# Reading a nanobody's grip on a bacterial Fur protein, one replacement at a time

Target, ferric uptake regulation protein (Fur) from bacteria: MDYHQQLIENGLSATSSRVAIYKFVHEHNTGITAEEIYVLSQKKNLKISLATTYRVLAEFENRKLVKRAVLGKSNRGIYTPASNKINLNIINTKTGKSLPYDYDEKIEELLENLLKNIDEEVLNIEVNLYK

Starting binder, a nanobody: QVQLQESGGGLVQAGGSLRLSCAASGRTFSIYFMGWFRQAPGKEREFVAAVGPSAAFTYNADSVKGRFTISRDNAKNTVSLQMNSLKPEDTAVYYCAALVNDPFLGEFEQYWGQGTQVTVSS

Structure prediction before any mutation:
Amino acid sequence: MDYHQQLIENGLSATSSRVAIYKFVHEHNTGITAEEIYVLSQKKNLKISLATTYRVLAEFENRKLVKRAVLGKSNRGIYTPASNKINLNIINTKTGKSLPYDYDEKIEELLENLLKNIDEEVLNIEVNLYK
Amino acid sequence: QVQLQESGGGLVQAGGSLRLSCAASGRTFSIYFMGWFRQAPGKEREFVAAVGPSAAFTYNADSVKGRFTISRDNAKNTVSLQMNSLKPEDTAVYYCAALVNDPFLGEFEQYWGQGTQVTVSS
């Protein structure tokens, strides 16, 4: 919804390609691959090349607008919005899709206890469980 | 490294069916998104359908939804497009495509087969 302004505020011109790709990442906030974004753009008749899709996602990652997790053996990237501070995901390596794991207070407490043993400011926690 | 070869094109009457096949060669076929695009004379190449590394996830253009089904068989290294209820506007050259992500080589490319002609007569 306010993606145009978010791009401008982060030093990027809000081209149609950038807005579309950023929107796809936010609409699929549990994770999306560059290939899925490309296919969705083609399905909607947006003429965004695969190379442009990768380049724009790299720009977003460098500007901390998105986060990239690496899928196991394929080394394929999964992108999520950078606004997610703590992410626990089950990643299906056959499909490339991630499902957020609804963690409870026990898991949250474990993660907070981990942080107590780390004498650093931690900005983000990503836990990806590959099945 | 990816080699794509389409087959199964031909002439078919409107309302008929045709099955396209794409033989892919390469050591890591199972990790590619695969798809079909088509190009009618005088038009730009357009998306038809795609399937992710798992056969469970497919994507179709709205113009072919309900009529075309993409599938893959990783054991045979093939991607297929079942085309039903064919219309004259489906007449085009159909191209198999692979979306290659190779971080060793820094390659993020789409690769194309040579195409197979589908002609739907009224």
């Amino acid at each position: 919804m306010d993606y145009h302004q978010q791009l401008i505020e982060n030093g990027l011109s809000a081209t149609s390609s950038r807005v579309a790709i950023y929107k796809f990442v936010h609409e699929h906030n549990t994770g999306i691959t560059a290939e899925e974004i490309y296919v969705l753009s083609q399905k909607k008749n947006l003429k965004i090349s695969l190379a442009t899709t990768y380049r724009v996602l790299a720009e977003f990652e460098n500007r901390k607008l998105v986060k990239r997790a690496v899928l196991g053996k394929s080394n394929r990237g999964i992108y999520t919005p950078a606004s997610n501070k703590i992410n626990l995901n089950i990643i299906n390596t056959k499909t490339g899709k991630s499902l957020p794991y609804d963690y409870d207070e026990k898991i949250e407490e474990l993660l907070e206890n981990l942080l107590k043993n780390i004498d650093e400011e931690v900005l983000n926690i990503e836990v990806n469980l590959y099945k | 490294q990816v080699q794509l070869q389409e087959s199964g094109g031909g002439l078919v009457q409107a309302g008929g069916s045709l099955r396209l096949s794409c033989a892919a060669s390469g050591r890591t076929f199972s990790i590619y998104f695969m798809g079909w695009f088509r190009q009618a004379p005088g038009k730009e190449r357009e998306f038809v359908a795609a399937v992710g590394p798992s056969a469970a996830f497919t994507y179709n253009a709205d113009s072919v939804k309900g009529r075309f089904t993409i599938s893959r068989d990783n054991a045979k290294n093939t991607v297929s497009l079942q085309m039903n209820s064919l219309k004259p506007e489906d007449t085009a050259v159909y191209y198999c495509a692979a979306l290659v992500n190779d971080p060793f080589l820094g390659e993020f490319e789409q690769y194309w087969g040579q195409g197979t002609q589908v002609t739907v007569s009224s």

What does the binder face? Fur is a metal-sensing repressor that controls iron uptake genes. The starting nanobody sits mainly on helical residues between E35 and Y54, and also reaches N75 and R76 on a strand. This surface is mixed: acidic E35 and E36, greasy V39, L40 and L50, aromatic Y38 and Y54, and basic K43.

How does the starting design hold on? In CDR1, the backbone of I31 hydrogen-bonds to R76, and F33 rests against E35 and E36. In CDR2, Y59 hydrogen-bonds to E36 and covers V39 and L40, while F57 lies on K97. The framework adds F37, F47 and a salt bridge from D62 to K43. In CDR3, L99 and Q110 meet Y38, P103 meets N75, and F108 meets Y54. Binder residues are numbered straight along the chain, not by an antibody scheme.

Nothing here is measured: the structures are modelled, and each outcome reflects how a structure prediction model rates that variant's interface. The starting design is the first parent, and each round is compared with the parent of the moment.

## V100R

What happens when V100, in CDR3, becomes arginine? The variant underperforms the parent in silico, so valine stays. V100 has no steady contact with the target, so there is little to lose at that spot. The model does not place R100 reliably, and the contacts leave the drop unexplained.

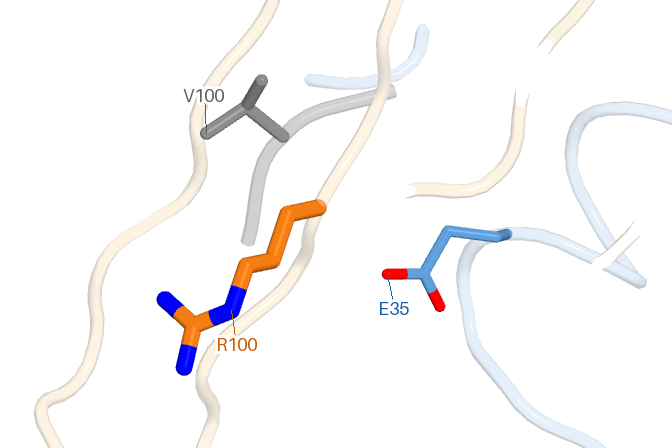
Close-up of V100R with target residue E35; the old side chain is gray, the new one orange and the target blue. In every panel, a dashed line is a polar contact in that particular model; a bond that most other predictions lack is treated as absent in the text.

## F33M + P53W + E107G

Can CDR1, CDR2 and CDR3 each take a replacement at once: F33 to methionine, P53 to tryptophan and E107 to glycine? This trio underperforms in silico, and the parent is kept. In the parent, F33 covers E35 and E36, P53 only grazes R76 and T95, and E107 has no lasting contact. None of the new residues is positioned with confidence, so the result cannot be pinned on any one of them.

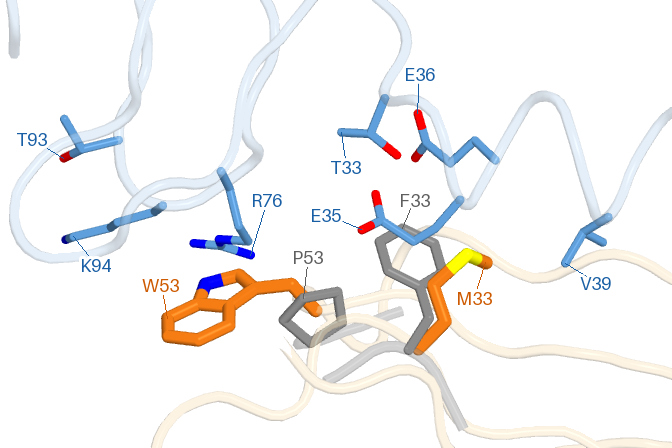
Close-up of F33M and P53W with target residues T33, E35, E36, V39, R76, T93 and K94.

## I31N + F33I + N101S

What if two neighboring CDR1 residues change, I31 to asparagine and F33 to isoleucine, along with N101 to serine in CDR3? The variant underperforms by a wide margin in silico, and the parent stands. I31 supplies the backbone hydrogen bond to R76, F33 lies on E35 and E36, and N101 lightly touches E35 and Y54. The variant's own contacts cannot be read with confidence. One possible factor is that isoleucine offers less surface than phenylalanine, but the three changes are not separated.

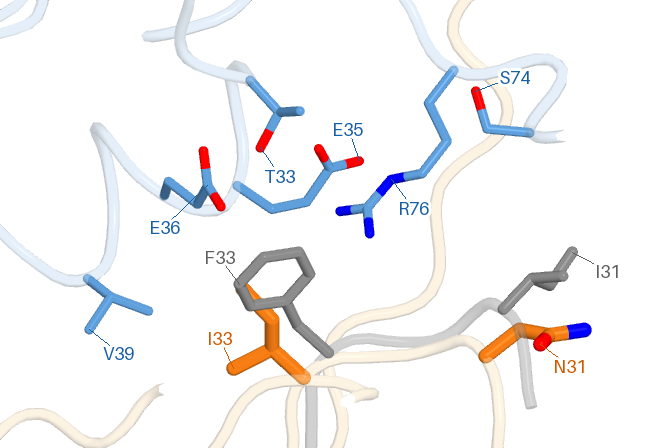
Close-up of F33I and I31N with target residues T33, E35, E36, V39, S74 and R76.

## F33H + P53K + F108L

Does the site accept histidine at 33, lysine at 53 and leucine at 108? In silico this combination falls far below the parent, which is retained. F33 covers E35 and E36, P53 skims R76 and T95, and F108, in CDR3, sits against Y54. No trustworthy placement exists for the replacements. Lysine may be awkward near R76, since both carry positive charge, though this trial cannot isolate that effect.

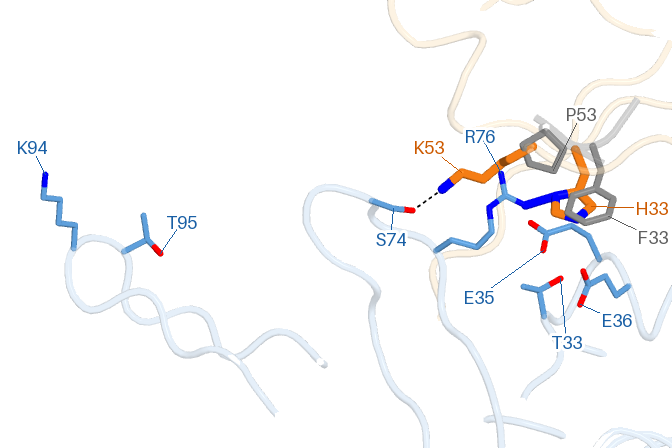
Close-up of F33H and P53K with target residues T33, E35, E36, S74, R76, K94 and T95.

## F33A + F108R + E109Q

How much depends on the two phenylalanines, if F33 becomes alanine and F108 arginine, while nearby E109 becomes glutamine? The variant badly underperforms in silico, so none of the three is carried forward. F33 lies on E35 and E36, F108 on Y54, and E109 only brushes L50. The new contacts are too uncertain to interpret. A likely contributor is the loss of two aromatic side chains together, although glutamine's share is unknown.

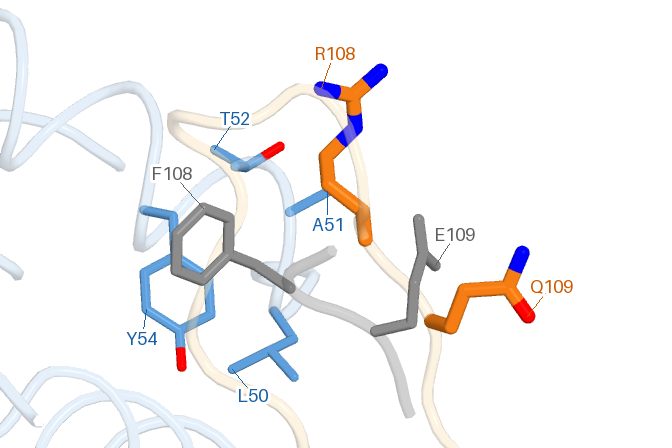
Close-up of F108R and E109Q, with the variant laid onto the earlier design's pose and target residues L50, A51, T52 and Y54.

## N101T + P103A + E107G

Can three CDR3 replacements work together: N101 to threonine, P103 to alanine and E107 to glycine? They outperform the parent in silico, and all three are carried forward in a new parent.

N101 barely meets E35 and Y54, whereas T101 packs on E35 and hydrogen-bonds to it through both side chain and backbone. P103 rests on N75; A103 instead pairs with N75 backbone to backbone. E107 has no steady partner, while the backbone of G107 hydrogen-bonds to Y54. Elsewhere, F104 gains contact with V70 and N75, and F108 gains L50. The improvement probably comes from a better-anchored loop, but the credit belongs to the group.

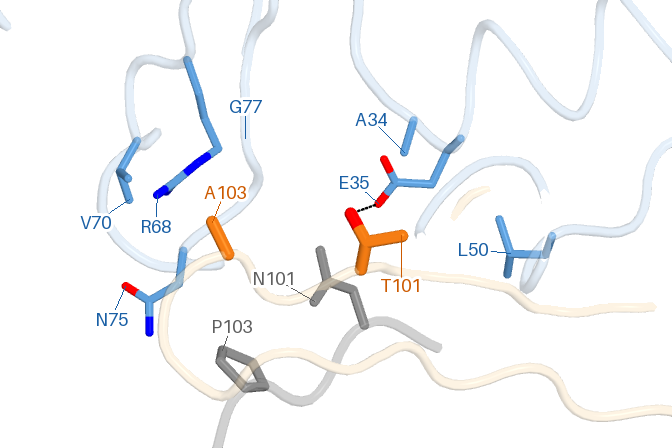
Close-up of N101T and P103A with target residues A34, E35, L50, R68, V70, N75 and G77.

## V100R in the new parent

Does arginine at 100 fare differently now that the loop around it has changed? This time it outperforms the parent in silico, and R100 is carried forward. V100 only grazes E35 and R76. The side chain of R100 hydrogen-bonds to the backbone of S74, while F104 gives up its contact with V70. Arginine is long and polar enough to make a bond that valine cannot. Because the same replacement underperforms in the starting design, its value seems to depend on the surrounding loop.

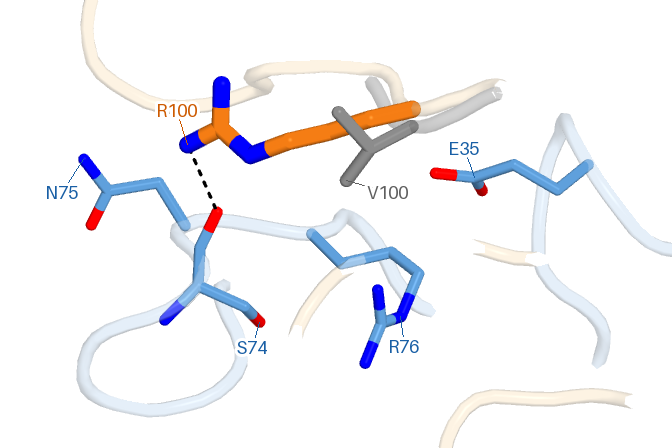
Close-up of V100R with target residues E35, S74, N75 and R76.

## F57L + D102L + F104P

What if F57 in CDR2 and D102 in CDR3 both become leucine, and F104 becomes proline? The variant underperforms heavily in silico, leaving the parent unchanged. F57 packs against K97, while D102 and F104 both lie against N75. The replacements have no dependable pose. Leucine cannot offer the polar groups of aspartate beside N75, which may matter, but the trial does not show which change does the damage.

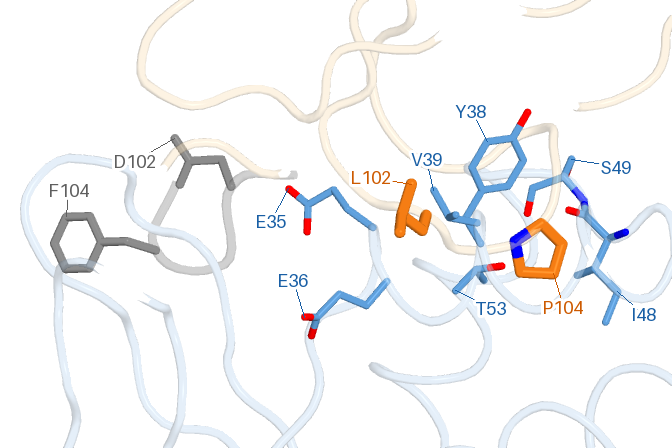
Close-up of D102L and F104P, with the variant laid onto the earlier design's pose and target residues E35, E36, Y38, V39, I48, S49 and T53.

## G107T

Is glycine needed at 107, or will threonine serve? Threonine performs on a par with the parent in silico, and glycine is kept. G107 gives a backbone hydrogen bond to Y54, but T107 merely grazes that residue. The backbone of D102 picks up a bond to Y54 instead. L99 loses L50, T101 loses A34, and F108 loses Y54. The new bond perhaps offsets these losses.

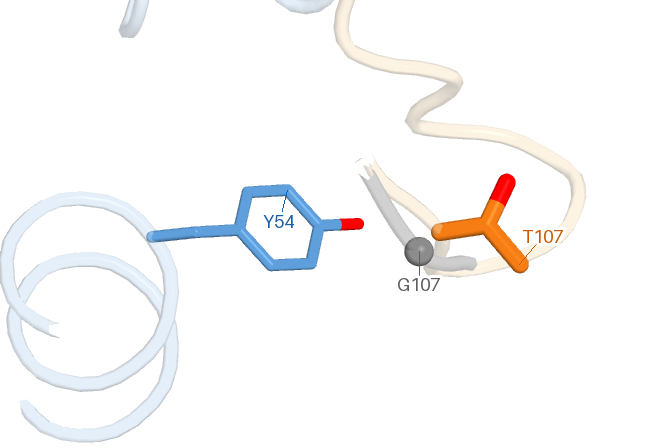
Close-up of G107T with target residue Y54.

## F33M + F104Q + G107R

Will methionine at 33 be tolerated beside glutamine at 104 and arginine at 107? The trio neither outperforms nor underperforms the parent in silico, so it is not adopted. F33 now covers E35, E36 and R76; M33 keeps both glutamates but exchanges R76 for V39. Q104 still lies on N75, and R107 retains the backbone bond to Y54. L99 loses E35 and F108 loses Y54. The level result fits an interface whose main contacts at the replaced positions largely survive.

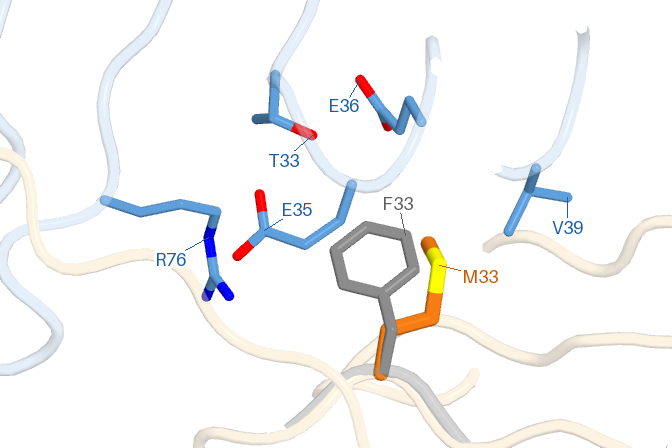
Close-up of F33M with target residues T33, E35, E36, V39 and R76.

## S54M + Y59K + L105D

Can CDR2 take methionine at 54 and lysine at 59, with aspartate at 105 in CDR3? The variant underperforms by a large margin in silico, and the parent remains. S54 only skims T95, and M54 has no steady contact; residue 105 has none before or after. Y59 hydrogen-bonds to E36 and packs on V39 and L40. K59 still covers those two but loses the E36 bond and lies against K43. Placing two positive charges together is a plausible cost. L99 also loses E35, while G107 and F108 lose Y54.

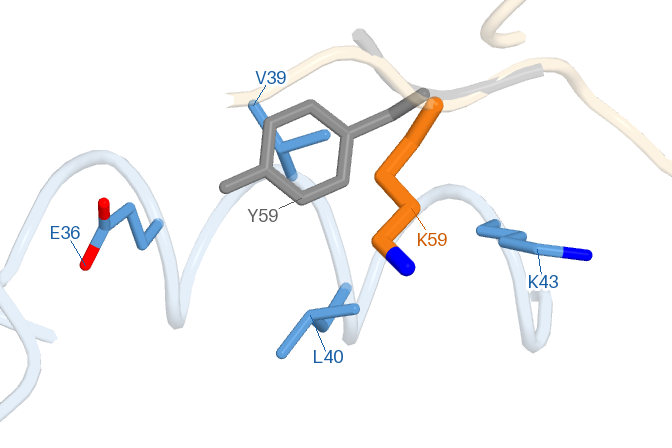
Close-up of Y59K with target residues E36, V39, L40 and K43.

## F108Y

Does adding a hydroxyl to the aromatic ring at 108 change anything? Tyrosine matches the parent in silico, so phenylalanine stays. F108 and Y108 both pack on L50, A51 and Y54. The shared aromatic ring is probably what counts here, with the hydroxyl adding no predicted benefit.

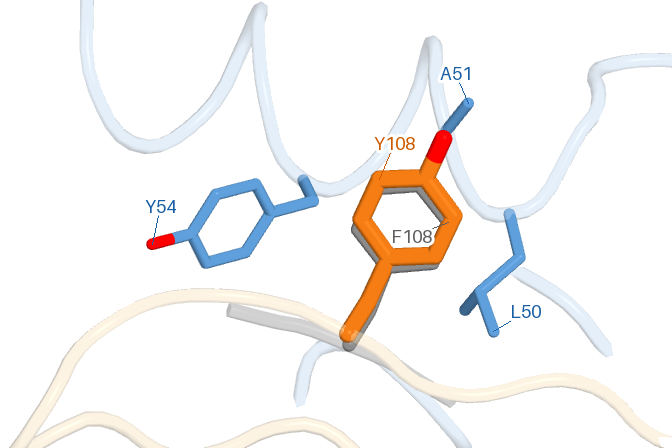
Close-up of F108Y with target residues L50, A51 and Y54.

## I31N + T101S + Q110E

What follows from three polar replacements, I31 to asparagine, T101 to serine and Q110 to glutamate? Together they underperform severely in silico, and none is retained. I31 packs on S74 and bonds to R76 through its backbone, but N31 only brushes R76. S101 keeps both hydrogen bonds to E35 yet loses T101's packing on A34, E35 and Y54. E110 loses Q110's hydrogen bond to Y38 and most of its contact with L50. R100 also loses S74, F33 loses R76 and L99 loses E35. Less greasy surface at 31 and 101 may contribute, but the damage cannot be divided among the edits.

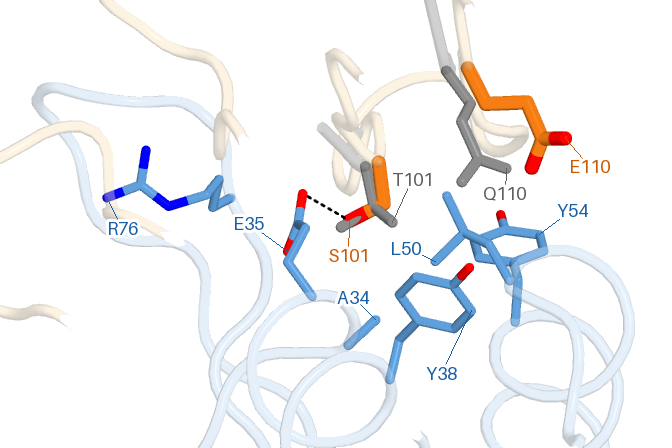
Close-up of T101S and Q110E with target residues A34, E35, Y38, L50, Y54 and R76.

## F33M + Y59W + G107Y

Can methionine at 33 sit alongside two large aromatics, tryptophan at 59 and tyrosine at 107? In silico the variant is level with the parent, which is kept. M33 again trades R76 for V39 while holding E35 and E36. W59 loses the hydrogen bond to E36 but packs on E36, V39 and L40. Y107 preserves the backbone bond to Y54. L99 loses E35 and F108 loses Y54. Tryptophan's broad surface may make up for the missing bond.

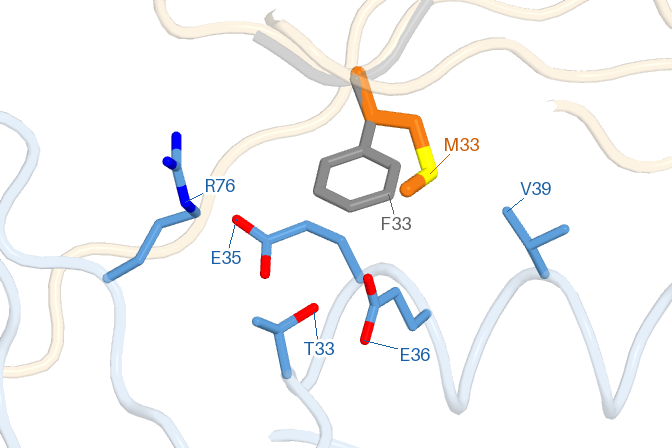
Close-up of F33M with target residues T33, E35, E36, V39 and R76.

## F33M + P53W + L99F

What if methionine at 33 is joined by tryptophan at 53 and phenylalanine at 99? This variant outperforms the parent in silico, and all three replacements are carried forward.

M33 packs on E35 and V39, giving up E36 and R76. W53 covers both of those, plus T33 and E35, where P53 barely meets R76. F99 keeps E35 and Y38 but exchanges L50 for V39. I31 loses its backbone bond to R76. The larger aromatic surface at 53 is a likely contributor, though no trial isolates it.

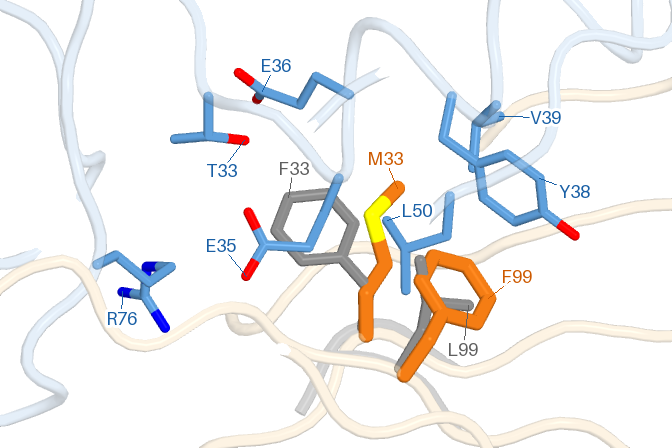
Close-up of L99F and F33M with target residues T33, E35, E36, Y38, V39, L50 and R76.

## The final design

Which design ends up best? It is the last parent, which carries F33M + P53W + L99F + V100R + N101T + P103A + E107G and far outperforms the starting design in silico, with a confidently predicted interface.

Final binder: QVQLQESGGGLVQAGGSLRLSCAASGRTFSIYMMGWFRQAPGKEREFVAAVGWSAAFTYNADSVKGRFTISRDNAKNTVSLQMNSLKPEDTAVYYCAAFRTDAFLGGFEQYWGQGTQVTVSS

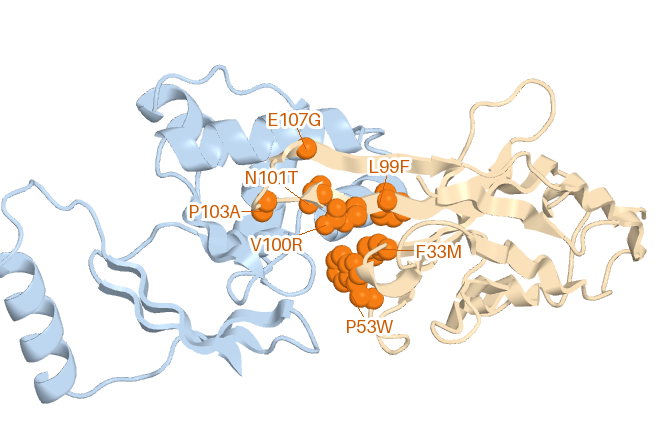
The whole final complex, with the target pale blue, the binder pale orange and the side chains that differ from the start shown as orange spheres.

## What this target wants from a binder

Which positions carry the modelled interface? CDR3 does much of the work. The predictions favor threonine at 101, which both bonds to and packs on E35, and a backbone pairing with N75 from A103. They favor arginine at 100 only within the remodelled loop. An aromatic at 108 suits L50, A51 and Y54: phenylalanine and tyrosine score alike, while leucine and arginine appear only in failing combinations. Position 107 is forgiving, since threonine, arginine and tyrosine all appear in variants level with glycine.

What suits the glutamates and the greasy patch beside them? Methionine at 33 works with tryptophan at 53 and phenylalanine at 99, but the same methionine and tryptophan underperform in the starting design with E107G, so context matters. At 59, tyrosine or tryptophan covers V39 and L40. D62 offers a fitting negative charge to K43.

What is best avoided? The predictions speak against lysine at 59, near K43, and against asparagine at 31, which appears in two heavily failing combinations. Alanine, histidine and isoleucine at 33 also fare badly, as does glutamate at 110, where glutamine bonds to Y38. These warnings all come from grouped replacements, so they are leads to test one at a time, not settled rules.